Reading a nanobody interface one mutation at a time

The target is the Retrotransposon Copia-like N-terminal domain-containing protein from Vitis vinifera, the grapevine.

Target sequence: MAFSSSASSNVIFAPPNIGHLVSIKLSDTNYLIWSSQIVLVLKSHDLMGFVDGFEPCPSKSLDGSLNPAYILWNKKDQCVLSWINATLSDKVLASVYGITSAREVWSSLANKFASQSRTRVHHLKRKL

Starting nanobody sequence: EVQLVESGGGLVQAGGSLRLSCVASGITFNIYAMAWYRQPPGNERDWVATINDDRSKYADSVKGRFTVSRDNAKNTLYLQMNSLEPEDTATYYCWDYFNDIWGQGTLVTVSS

Modelled complex:
Amino acid sequence: MAFSSSASSNVIFAPPNIGHLVSIKLSDTNYLIWSSQIVLVLKSHDLMGFVDGFEPCPSKSLDGSLNPAYILWNKKDQCVLSWINATLSDKVLASVYGITSAREVWSSLANKFASQSRTRVHHLKRKL
Amino acid sequence: EVQLVESGGGLVQAGGSLRLSCVASGITFNIYAMAWYRQPPGNERDWVATINDDRSKYADSVKGRFTVSRDNAKNTLYLQMNSLEPEDTATYYCWDYFNDIWGQGTLVTVSS
Repeated sequence: MAFSSSASSNVIFAPPNIGHLVSIKLSDTNYLIWSSQIVLVLKSHDLMGFVDGFEPCPSKSLDGSLNPAYILWNKKDQCVLSWINATLSDKVLASVYGITSAREVWSSLANKFASQSRTRVHHLKRKL
Repeated sequence: EVQLVESGGGLVQAGGSLRLSCVASGITFNIYAMAWYRQPPGNERDWVATINDDRSKYADSVKGRFTVSRDNAKNTLYLQMNSLEPEDTATYYCWDYFNDIWGQGTLVTVSS
């Protein structure tokens, strides 16, 4: 119960084509620009909670039955996941293949590109 | 690797207050959520409150009584608990969304 979000979320949720709203595919060199475009799309559809942690997954069961809030949550989570995957270059998509939640794919990408930047800076500093 | 350590739990009378702390000993990202959960004796872990650098959100059972806050310079998450009730008795856990890690918990006991 404490994990349930408001049932006022729109249950009629057909994922739009976001290709025209996200103009680039994520590659080794453009994480910040890519992420800013995805965040804009997510905020405009009230879906940011699926990647920033403010839309926690509800209990799958409610009073012994399948929880309708969980079903809606999962549809939105999978929509966000599909949007993220569709904006990845082939190389990046291969590196996150098999991840099944929006949070996990988002955090994996943030770790990968933030770690690459930090590692590259540390490497250069040590060579000096 | 990130580690979370909760503290500040203890025994308190109904109507009293406590402040819990959760110190993170690694990299966390302020734009992502951290949260408090609690596990009453013999029950499942329940969500209590969530915060990031933009907003906070509370379970209905604690709204108006509990306040979550964060000190980014100290990498510490707080839970201020006021007007405590015996039903608030639980082990309280800190959770970091980005790393998907939990602390060890701190016990809060509210006596009638």

Every structure and every outcome described here comes from computational prediction; nothing has been measured in the laboratory.

The starting nanobody serves as the first reference, and its residues are numbered straight along the chain shown, not by an antibody scheme. The first mutant is R55W, in the second binding loop, CDR2. Its predicted affinity is far lower, so the reference stays as it is. In the reference, the binder's Arg55 forms a salt bridge with the target's Asp52 and lies against the target's Phe54. With tryptophan there, the model settles on no reliable placement, so no new contacts can be read. A likely reason is the lost positive charge: tryptophan can offer Phe54 a ring, but it cannot pair with an acid.

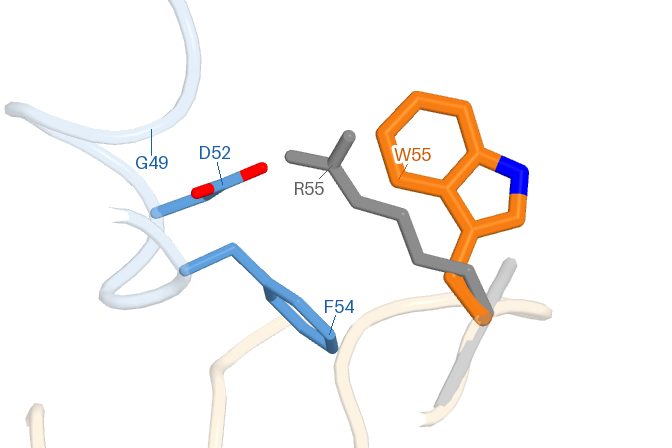
Close-up of R55W laid onto the reference's pose, with the old side chain in gray, the new one in orange and the target's Gly49, Asp52 and Phe54 in blue. Dashes in these pictures mark polar contacts in a single prediction; the text follows the consensus of the predictions, so the two can differ.

The second mutant is I51M, also in CDR2. Predicted affinity is higher, and this mutant becomes the new reference. The contacts do not explain the gain. The binder's Ile51 only grazes the target's Phe54, and Met51 makes no lasting contact with the target at all. Both side chains are greasy and similar in size, so the mutation is a mild one, and any benefit may be indirect.

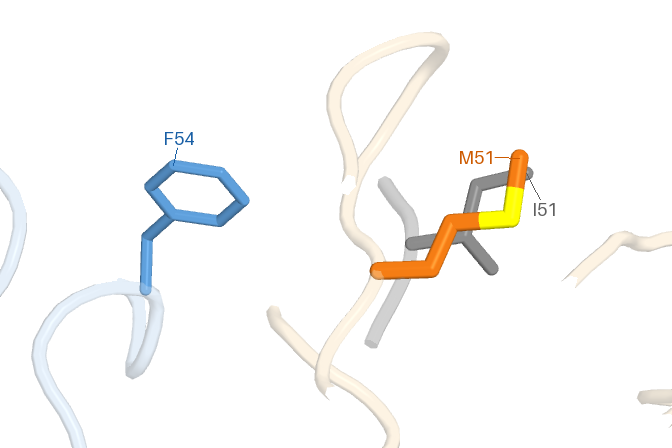
Close-up of I51M, with the target's Phe54 drawn.

Next comes T50K, one position earlier in CDR2. Compared with the I51M reference, predicted affinity is far lower, and the mutation is dropped. The binder's Thr50 is a small side chain resting against the target's Phe54. Once lysine replaces it, the predicted complex becomes too uncertain to show what the new residue does. Perhaps a long, charged chain is simply a poor substitute for a short, neutral one against this aromatic ring.

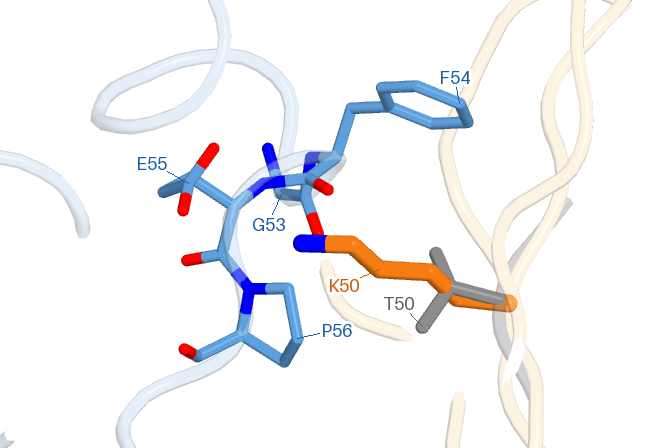
Close-up of T50K laid onto the reference's pose, with the target's Gly53, Phe54, Glu55 and Pro56 drawn.

The following mutant, Y97D, moves to the third binding loop, CDR3. Its predicted affinity is far lower, and the reference is unchanged. The binder's Tyr97 does a great deal here: its side chain hydrogen-bonds to the backbone of the target's Phe50 and Val51, and it packs against the target's Val51, Asp52, Gly53 and Arg103. With aspartate, no trustworthy pose emerges. The plainest inference is that a small, charged side chain cannot replace the broad contact surface of tyrosine.

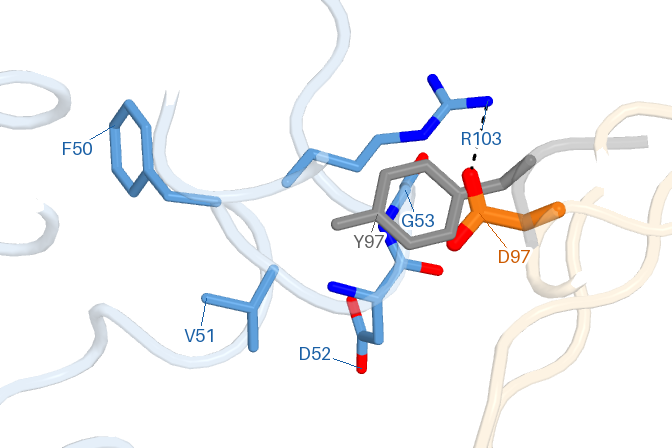
Close-up of Y97D, with the target's Phe50, Val51, Asp52, Gly53 and Arg103 drawn.

Y97N tests the same position with a side chain about as small as aspartate but uncharged. Predicted affinity is lower, though the drop is not described as a large one, and the mutation is not kept. The contacts at stake are again those of Tyr97 with the target's residues 50 to 53 and Arg103, and again the model gives no dependable view of their replacement. Since asparagine carries no charge, a misplaced negative charge cannot be the whole problem at this position; lost contact surface fits both mutants.

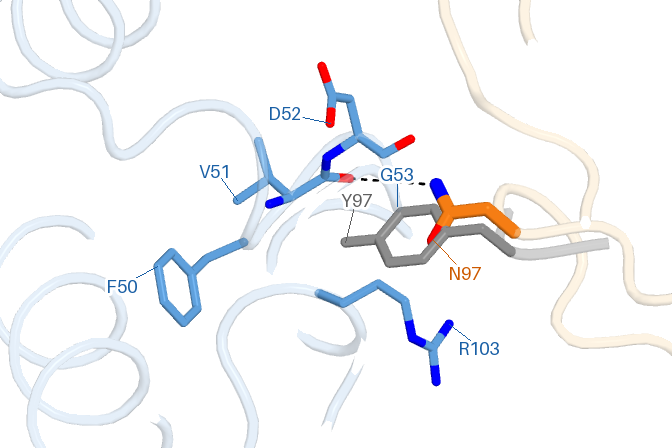
Close-up of Y97N, with the target's Phe50, Val51, Asp52, Gly53 and Arg103 drawn.

I27T lies in CDR1, the first binding loop. Predicted affinity is lower, and the reference holds. Here the contacts offer no explanation, because the binder's Ile27 has no lasting contact with the target to lose, and the mutant's pose is too uncertain to interpret. The change does swap a greasy side chain for a more polar one, which might disturb the nanobody itself, but that remains a guess.

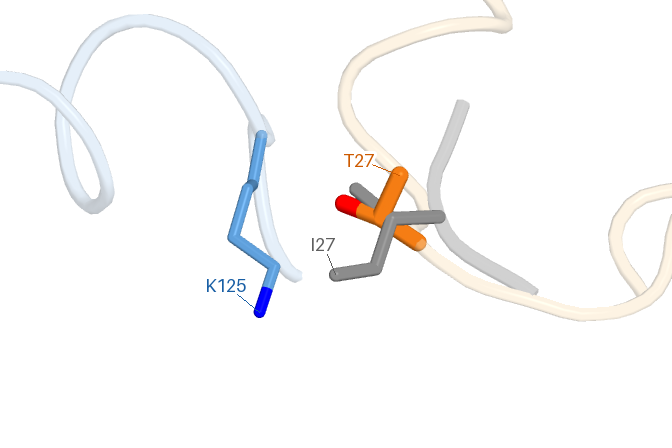
Close-up of I27T laid onto the reference's pose, with the target's Lys125 drawn.

A33L is also in CDR1. Predicted affinity is far lower, and the mutation is set aside. The binder's Ala33 sits close to the target: its backbone hydrogen-bonds with the backbone of the target's Asp52, and its small side chain packs against the target's Gly53. The leucine version yields no pose that can be relied on. Leucine is just as greasy but considerably bulkier, so crowding at this close approach is a reasonable inference.

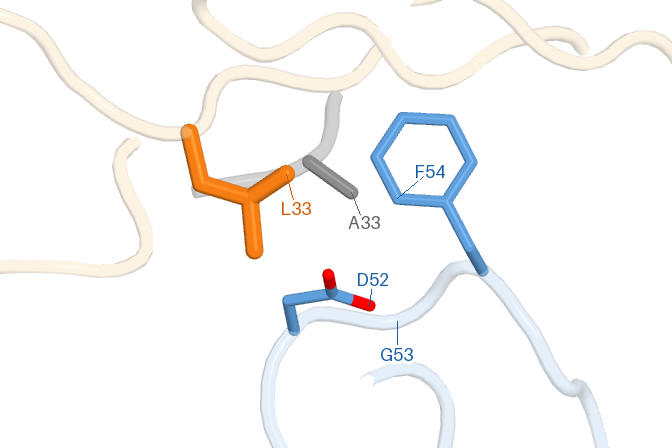
Close-up of A33L, with the target's Asp52, Gly53 and Phe54 drawn.

Y97L returns to CDR3 with a greasy side chain of fair size. Predicted affinity is far lower, and the reference remains. Leucine could in principle pack against the target's Val51, but it has neither the aromatic ring nor the hydroxyl of Tyr97, and the model cannot place the mutant with confidence. Greasiness alone, it seems, does not make up for what tyrosine provides; this mutant cannot say whether the ring or the hydroxyl matters more.

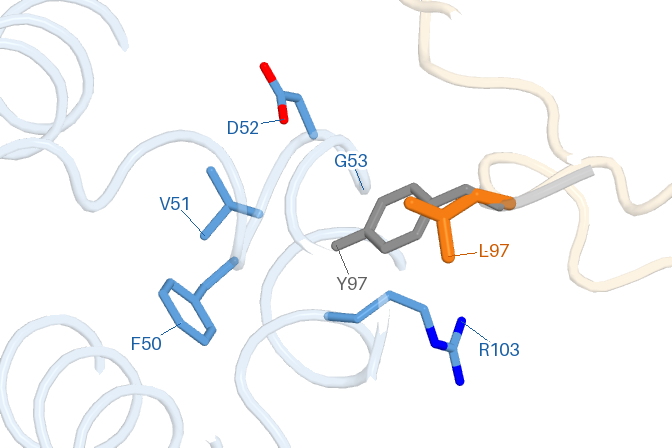
Close-up of Y97L laid onto the reference's pose, with the target's Phe50, Val51, Asp52, Gly53 and Arg103 drawn.

Y32G removes a whole side chain from CDR1. Predicted affinity is lower, and the mutation is not carried forward. In the reference, the binder's Tyr32 packs against the target's Asp52 and Trp106 and hydrogen-bonds to Trp106. Gly32 keeps no lasting contact with the target. The pose also shifts, and neighboring Ala33 loses both its backbone hydrogen bond with Asp52 and its packing on Gly53. Glycine has no side chain to fill the space, which probably accounts for at least the direct losses.

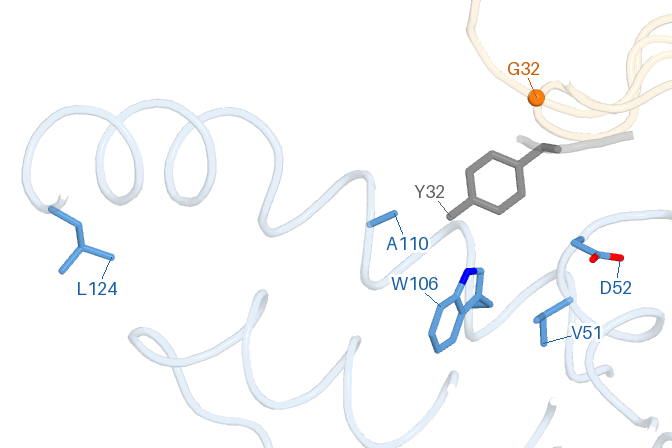
Close-up of Y32G, with the target's Val51, Asp52, Trp106, Ala110 and Leu124 drawn.

N52L is in CDR2, and here the binder's residue 52 should not be confused with the target's Asp52. Predicted affinity is higher, so N52L joins I51M in the new reference. The binder's Asn52 hydrogen-bonds to the target's Asp52 and packs against the target's Phe54. Leu52 gives up that hydrogen bond but packs against both residues. Elsewhere, the backbone of the binder's Phe98 gains a hydrogen bond to the target's Arg103. A greasy side chain suits the neighboring Phe54, which may outweigh the lost polar contact.

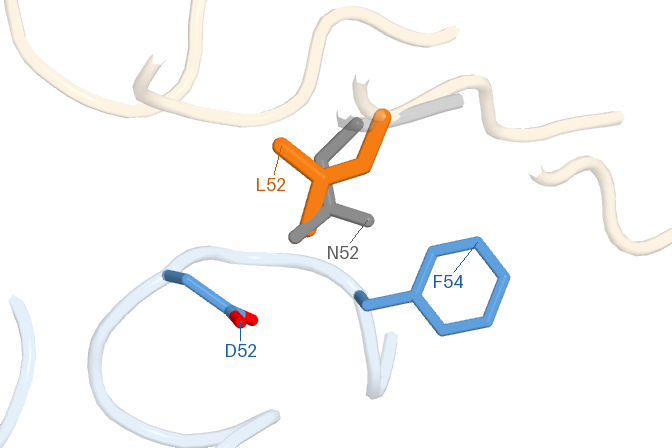
Close-up of N52L, with the target's Asp52 and Phe54 drawn.

Y32H puts a smaller, more polar ring at the CDR1 position already tried with glycine. Predicted affinity is lower than that of the new reference, which stays in place. Tyr32's packing on the target's Asp52 and Trp106 disappears, as does its hydrogen bond to Trp106, and His32 finds no lasting contact of its own. Ala33 again loses its backbone hydrogen bond with Asp52. Having a ring is evidently not enough here; histidine's smaller size may leave it short of tyrosine's contacts.

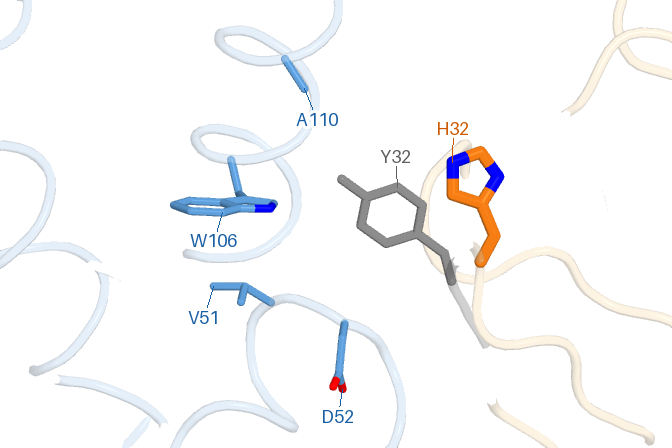
Close-up of Y32H, with the target's Val51, Asp52, Trp106 and Ala110 drawn.

R55Y revisits the CDR2 arginine. Predicted affinity is far lower, and the mutation is rejected. In this reference, the binder's Arg55 packs against the target's Phe54, while the salt bridge to Asp52 seen in the starting design is not among its contacts. The tyrosine mutant has no pose firm enough to read. Like tryptophan before it, tyrosine brings a ring but no positive charge, so the charge remains the simplest inferred reason, with the acidic Asp52 close by.

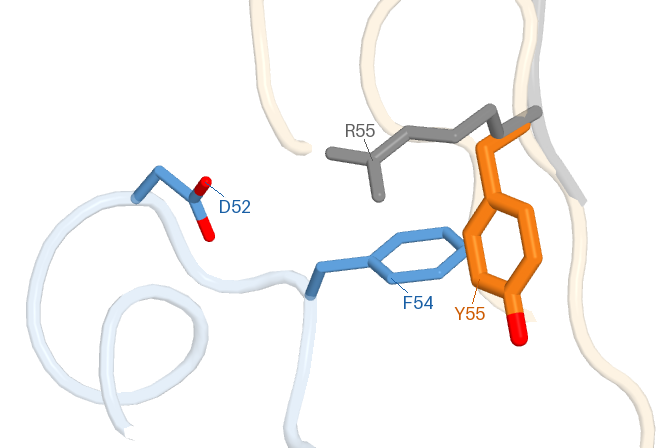
Close-up of R55Y laid onto the reference's pose, with the target's Asp52 and Phe54 drawn.

S56E changes the next residue along CDR2. Predicted affinity is far lower, and the reference does not change. The binder's Ser56 has only a marginal contact with the target's Phe54, too little to explain so large a drop, and the mutant's own pose is unclear. One possible factor is that glutamate adds negative charge to a region where the target already presents Asp52 and Glu55.

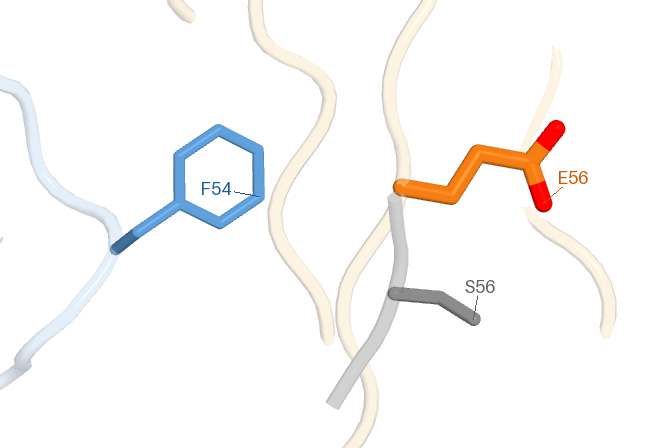
Close-up of S56E, with the target's Phe54 drawn.

Y97I offers the CDR3 position another greasy, non-aromatic side chain. Predicted affinity is far lower, and the mutation goes no further. In the current reference, Tyr97 hydrogen-bonds to the backbone of the target's Phe50 and packs on Val51, Asp52, Gly53 and Arg103. Isoleucine leaves the complex without a credible pose. The result matches that of leucine: a compact greasy side chain probably covers too little of this surface.

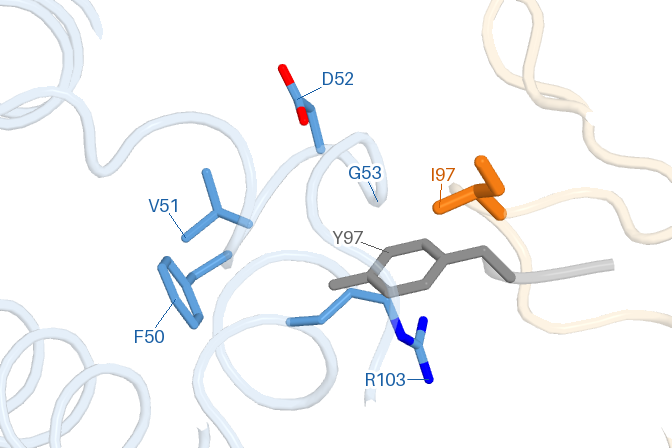
Close-up of Y97I, with the target's Phe50, Val51, Asp52, Gly53 and Arg103 drawn.

Y32K places a long, positively charged chain in CDR1. Predicted affinity is far lower, and the reference is retained. The tyrosine it replaces packs on the target's Asp52 and Trp106 and hydrogen-bonds to Trp106; for the lysine, no pose can be trusted. Lysine's charge might have been expected to suit Asp52, but that attraction apparently does not compensate for losing tyrosine's aromatic surface.

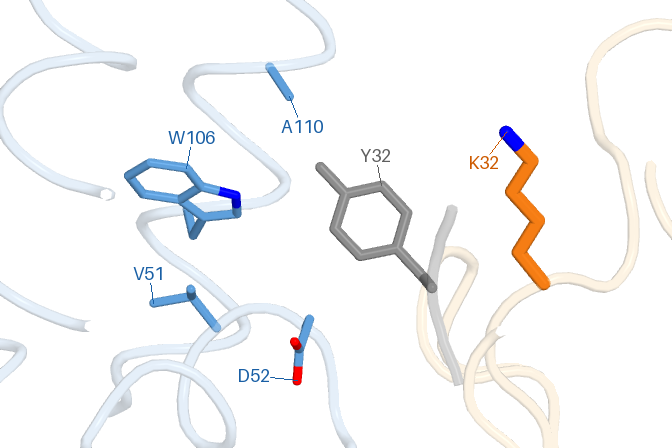
Close-up of Y32K laid onto the reference's pose, with the target's Val51, Asp52, Trp106 and Ala110 drawn.

S56G trims the CDR2 serine to nothing but backbone. Predicted affinity is far lower, and the mutation is discarded. Ser56 has only its slight touch on the target's Phe54 to lose, and the mutant gives no clear pose, so the contacts leave the size of the drop unexplained. Glycine adds no charge, which means charge cannot be the full account of this position. Glycine's extra flexibility could loosen the loop, but nothing here shows that it does.

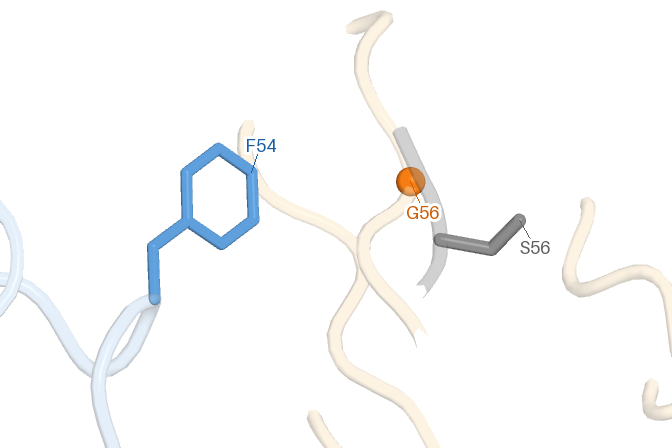
Close-up of S56G, with the target's Phe54 drawn.

Y97W exchanges one large aromatic residue for another in CDR3. Predicted affinity is far higher, and the mutant becomes the reference. Trp97 loses the hydrogen bond that Tyr97 makes to the backbone of the target's Phe50, yet it still packs against Val51, Asp52, Gly53 and Arg103. The likely reason is tryptophan's larger aromatic surface, which appears to be worth more here than the hydroxyl.

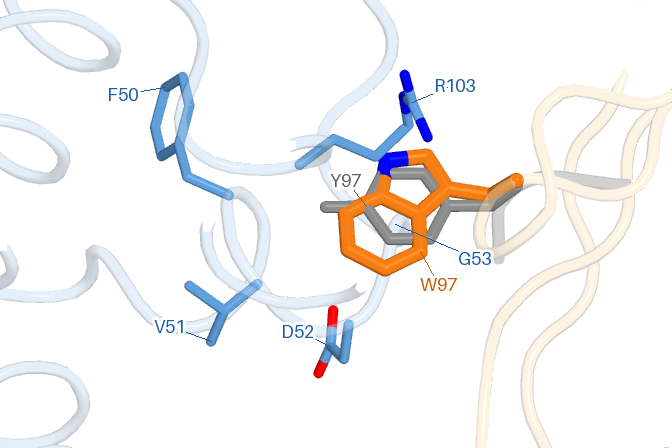
Close-up of Y97W, with the target's Phe50, Val51, Asp52, Gly53 and Arg103 drawn.

This mutant is the best design overall. It carries I51M, N52L and Y97W, and its predicted affinity is far higher than that of the starting nanobody.

Best nanobody sequence: EVQLVESGGGLVQAGGSLRLSCVASGITFNIYAMAWYRQPPGNERDWVATMLDDRSKYADSVKGRFTVSRDNAKNTLYLQMNSLEPEDTATYYCWDWFNDIWGQGTLVTVSS

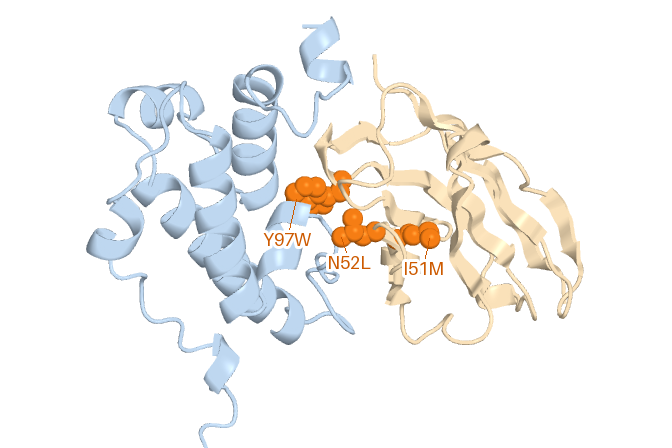
The whole complex, with the target in pale blue, the binder in pale orange and the side chains that differ from the starting design as orange spheres.

What, then, does this target want from a binder? The predictions favor a large aromatic side chain at position 97, set against the target's Val51, Asp52, Gly53 and Arg103. Tryptophan does best, tyrosine serves, and small polar or non-aromatic greasy residues all do worse. At position 32, they favor keeping tyrosine beside the target's Asp52 and Trp106, since glycine, histidine and lysine all lower predicted affinity. At position 33, they favor a small residue: alanine fits, and leucine, the only alternative tried, does not.

In CDR2, the target's Phe54 is the center of attention. The predictions favor leucine over asparagine at position 52, a small neutral threonine over lysine at position 50, and arginine at position 55, where neither aromatic replacement succeeds and a positive charge can meet the target's Asp52. Serine at position 56 is best left alone, although its contacts do not say why. The same caution applies to the gain from methionine at position 51 and the loss from threonine at position 27.

Other binder residues contribute to the modelled interface but are never mutated, so their importance is inferred from contacts alone. Lys57 pairs with the target's Glu55 and packs on Phe54, Asp100 pairs with Arg103, and Phe98 packs on Ser107, Ala110 and Asn111. The sensible course is to keep these matched charges and this aromatic contact, and to avoid trading a broad aromatic side chain for a small one, or a well-placed positive charge for a neutral ring.